A helical minibinder against a Streptomyces ANTAR domain protein

The starting design is a 66-residue minibinder whose two helices lie along a largely helical surface of its target, an ANTAR domain-containing protein from an unclassified Streptomyces.

Target sequence: MDRSRSTAPARGEAPASPGGAGPARRIGELRREARRLQEALVSHAVVDQATGVIITLGALRPDEGLEVLRSVSRRTGRALADVARLIVEWPSRDRLPDDVGPALRAALEEAGGG

Starting design: MSLEEIKEKLKKHREKEQKEIQEFHEGIKELEGLGDEEARKTLQELQERFKQFQEKNAEFLAELAQ

At the centre, binder F24, F50 and F53 gather around target L37, L41 and A45. The turn between the binder's helices lies near target I27, and its two ends lie near target G52, T56 and P62. All structures and outcomes here are computed, not measured in a laboratory.

The first mutant combines L10T, F24Y and L61F, and it ranks lower than the start. The original side chains touch target G52, the patch around L37 and L41, and the patch around I55, respectively. The mutant cannot be placed reliably on the target, so contacts do not explain the loss.

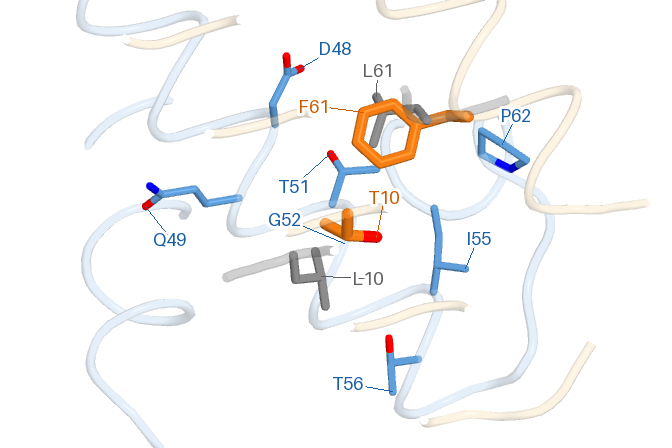
L61F and L10T near target G52, I55 and P62, with old side chains gray, new ones orange and target residues blue. These views use one predicted model apiece and draw its polar contacts as dashes; the text counts only contacts that most of the models share.

With K7F and D36E, predicted affinity rises sharply. Binder K7 has no lasting contact, whereas F7 rests on target T56. Binder E36 keeps the aspartate's contact with target I27 and, one methylene longer, forms a salt bridge with target R26. Either swap may supply the gain, and both are carried forward.

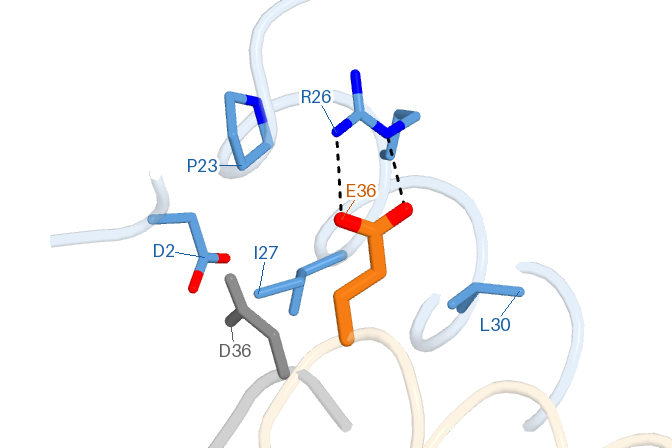
D36E beside target R26, I27 and L30.

L61F alone ranks far lower than the best design so far. The leucine fits among target D48, T51, I55 and P62, but the phenylalanine keeps only D48, and binder L64 loses target G52. The rigid ring probably cannot settle where the branched chain does.

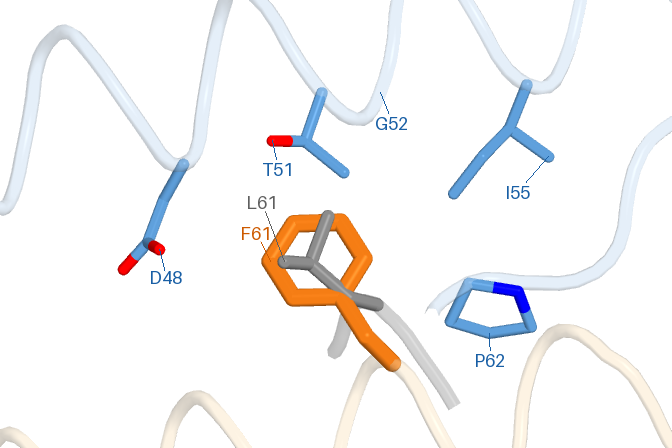
L61F among target D48, T51, I55 and P62.

Pairing I28S with E32W makes predicted affinity fall steeply. Serine scarcely reaches target A34 and Q38, which isoleucine covers. Tryptophan retains a backbone hydrogen bond to target R31 but gives up the glutamate's salt bridge to target R35. Either loss could matter.

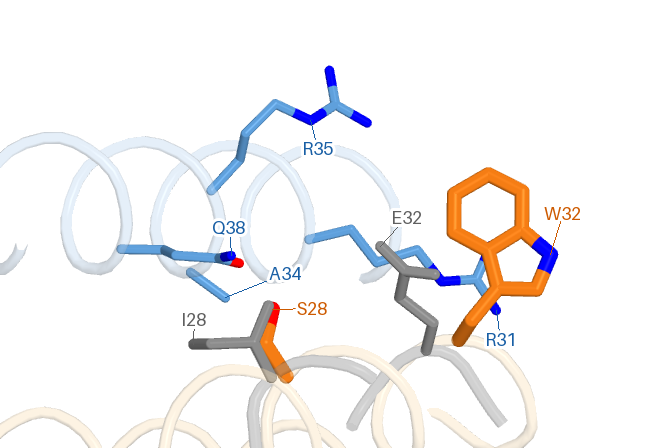
E32W and I28S facing target R31, A34, R35 and Q38.

A mutant carrying L31M, E36K and L43W ranks much lower. Binder L31 and L43 ordinarily cover the area around target A34, and E36 pairs with target R26. Lysine might be repelled by that arginine, but the mutant's placement is too uncertain to tell.

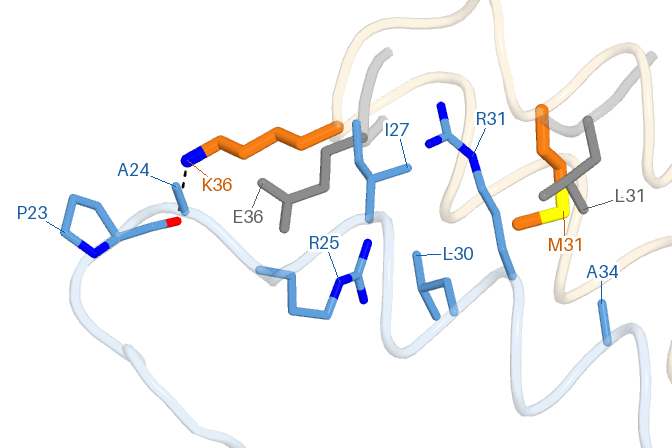
E36K and L31M near target I27, L30, R31 and A34.

The single swap I28V raises predicted affinity and is kept. Valine, one carbon smaller, stays on target A34 and trades target Q38 for R35, while binder H25 gains a backbone hydrogen bond to Q38. A compact nonpolar side chain may let the helices sit together more comfortably.

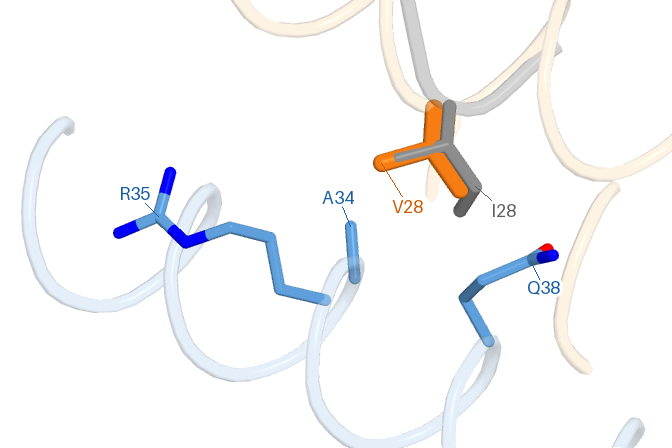
I28V beside target A34, R35 and Q38.

Together, E17K, A39L and A62R rank far lower. Lysine forfeits the glutamate's hydrogen bond to target Q49, and arginine, like the alanine before it, only grazes target P62. The larger L39 reaches target I27, L30 and R31, but binder L31 loses target R31 and A34, suggesting that new packing displaces old.

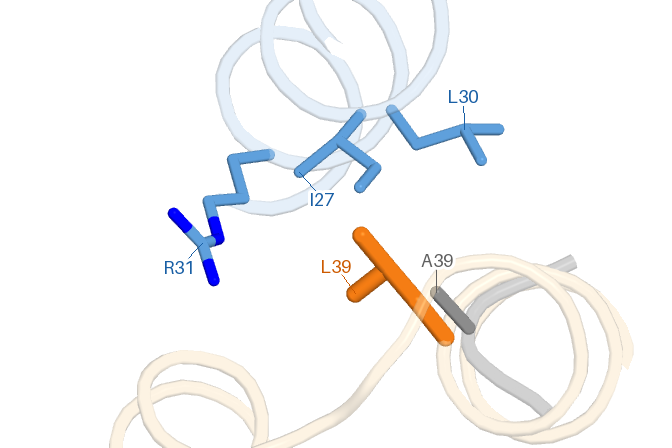
A39L near target I27, L30 and R31.

Predicted affinity rises with L3I, K9A and L10Q, and all three join the best design so far. Binder L3 only skims target T56, whereas I3 meets target W90. Glutamine replaces the leucine's packing against target G52 and V53 with hydrogen bonds to the G52 backbone and to target T56. Glycine leaves its backbone accessible, which may suit an amide partner. Binder I6 also gains target V53 and L57, and binder F7 gains target V88. Position 9 has no stable contact either way, and no single swap can be credited.

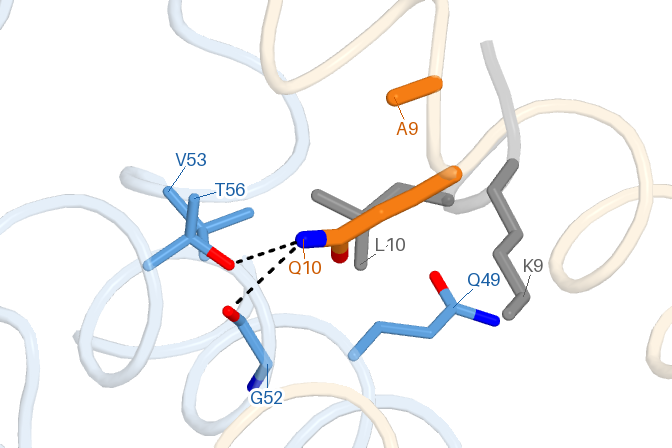
L10Q and K9A with target Q49, G52, V53 and T56.

I21W with L31F brings a large fall in predicted affinity. Both aromatic residues keep the earlier contacts, adding target V42 and L30 respectively. Farther away, however, binder I3 loses target W90, and binder I6 loses target V53 and L57. Extra bulk may shift the whole first helix.

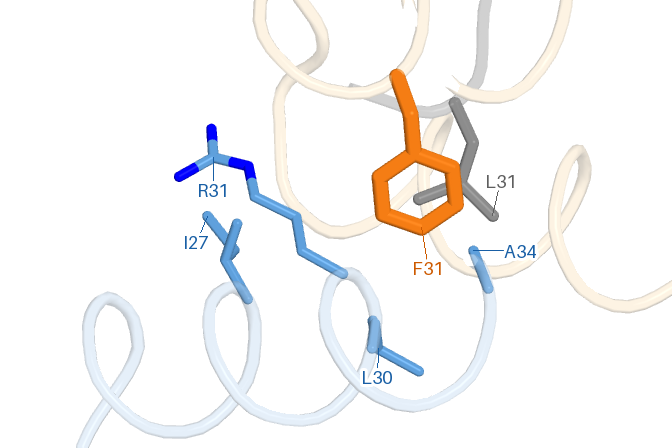
L31F against target L30, R31 and A34.

K41A leaves the ranking about level and is not adopted. Neither lysine nor alanine steadily engages the target here, which fits the lack of effect.

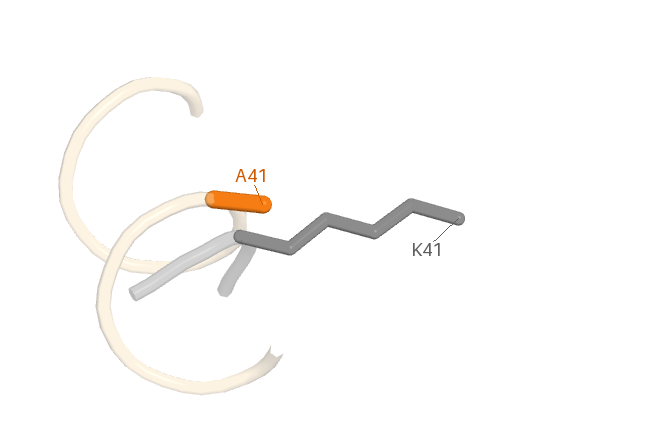
K41A, with no target residue close enough to draw.

Predicted affinity is essentially unchanged by H25K, so histidine stays. Its backbone hydrogen bond to target Q38 gives way to lysine packing against the same residue, which binder V28 now touches too. The exchange appears roughly even.

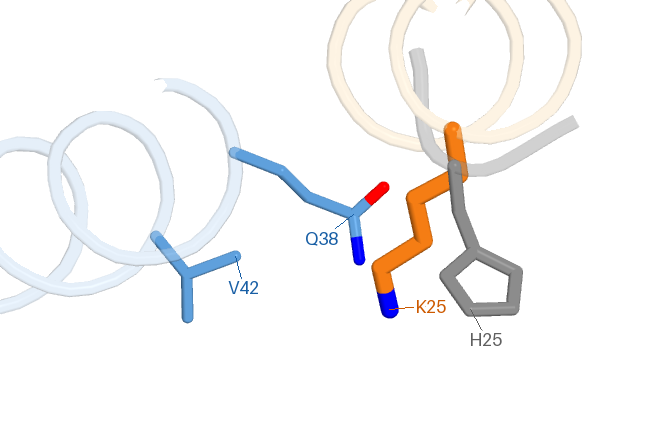
H25K near target Q38 and V42.

The mutant with I3M and L46Y ranks far lower. Methionine lies on target T56 instead of W90, and binder I6 and F7 both lose target V53. Tyrosine, like the leucine it replaces, hardly reaches target L37. Loosened packing at the binder's N-terminus is a plausible cause, though either swap could be responsible.

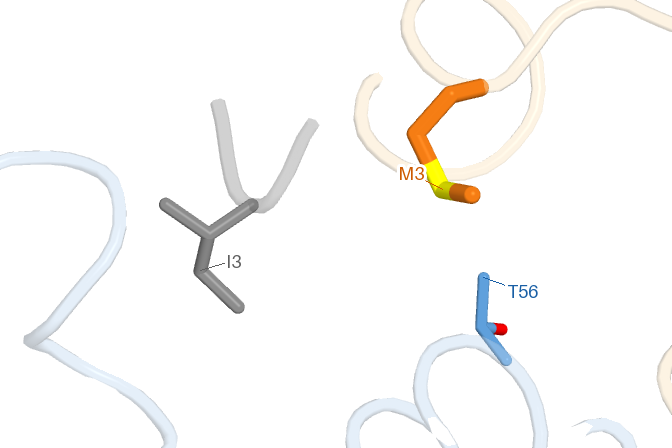
I3M near target T56, with the old binder laid onto the new pose.

Combining F50V, N57D and A65K lowers predicted affinity greatly. Valine falls short of the surface that phenylalanine covers on target L37, A40 and L41. Aspartate replaces the asparagine's hydrogen bond to target D48 with a close approach of two negative charges. Lysine keeps target P62 but loses the alanine's contact with target R61. All three could contribute.

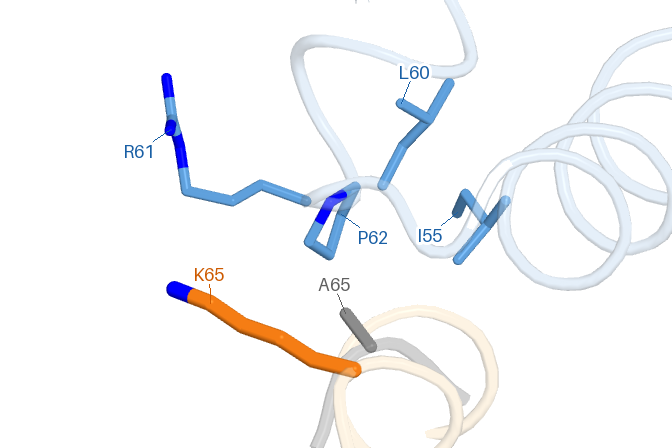
A65K beside target L60, R61 and P62.

I6F and L43Y together rank lower. Tyrosine adds target L30 to the leucine's contacts with E33 and A34, while phenylalanine exchanges target L57 for G52. Binder I3 and F7 come away from target W90, V53 and V88, which may outweigh the additions.

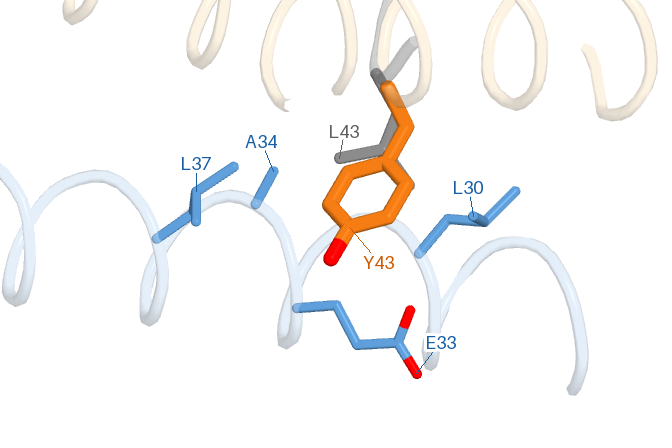
L43Y among target L30, E33, A34 and L37.

F50H ranks about the same, and phenylalanine is retained. Histidine still covers target L37 and L41, though not A40, and binder Q54 gains a hydrogen bond to target H44. A flat ring seems able to supply packing that the earlier valine cannot, even when the ring is polar.

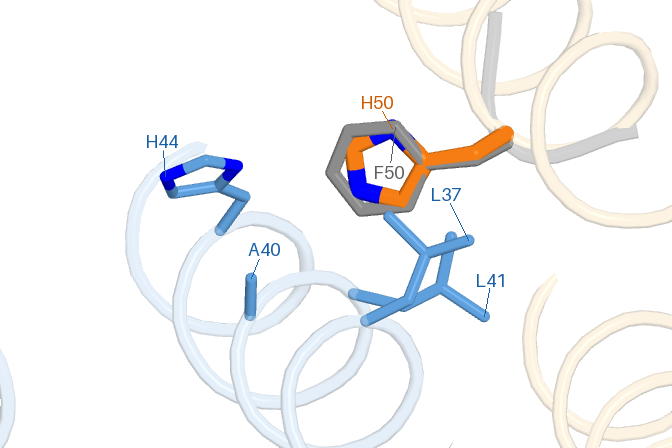
F50H against target L37, A40, L41 and H44.

With E17F and I21F, predicted affinity falls a long way. Binder F17 only brushes target A45 and cannot make the glutamate's hydrogen bond to target Q49. Binder F21 touches target L41 just as isoleucine does. The rings add little direct contact, and binder I3 again loses target W90.

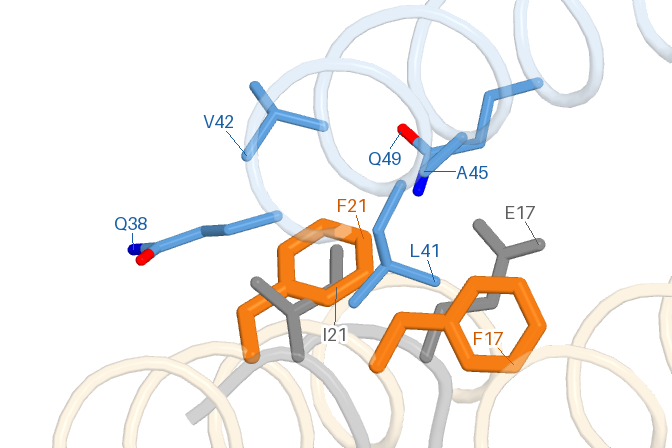
I21F and E17F near target L41, A45 and Q49.

The swaps F7W, L46F and L61I give a much lower rank. Tryptophan sits on target T56 in place of the phenylalanine's partners V53, V88 and P91, and binder I3 and I6 lose contacts too. Binder F46 gains packing against target A34, while I61 trades target I55 for D48. Lost nonpolar contacts near both ends of the binder may explain the result.

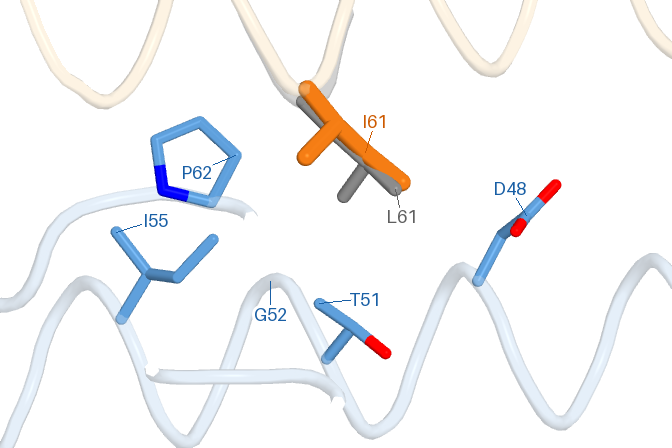
L61I among target D48, T51, I55 and P62.

The best design overall carries L3I, K7F, K9A, L10Q, I28V and D36E. It ranks far higher than the start, and its interface is predicted with confidence.

Final design: MSIEEIFEAQKKHREKEQKEIQEFHEGVKELEGLGEEEARKTLQELQERFKQFQEKNAEFLAELAQ

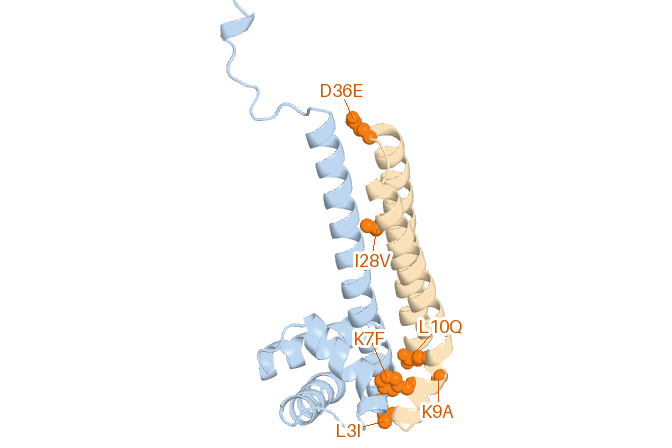
The final complex, with the target pale blue, the binder pale orange and side chains that differ from the start as orange spheres.

The predictions favor a binder that keeps contact along the full length of this site. At one end, nonpolar binder I3, I6 and F7 cover target V53, L57, V88, W90 and P91, and binder L61, much preferred to phenylalanine, fits against target T51, I55 and P62. In the middle, rings at binder positions 24, 50 and 53 surround target L41, with histidine tolerated at 50. Toward the turn, valine is favored over isoleucine at binder position 28.

The favored polar residues each have a partner: binder Q10 with target G52 and T56, binder E17 with target Q49, binder N57 with target D48, and binder E32 and E36 with target R35 and R26. Much of the evidence comes from combined swaps, but it argues against breaking these pairs, placing an acid at binder position 57, or adding bulk to the first helix where it already fits. Such mutants can gain a contact locally while losing others farther along the interface.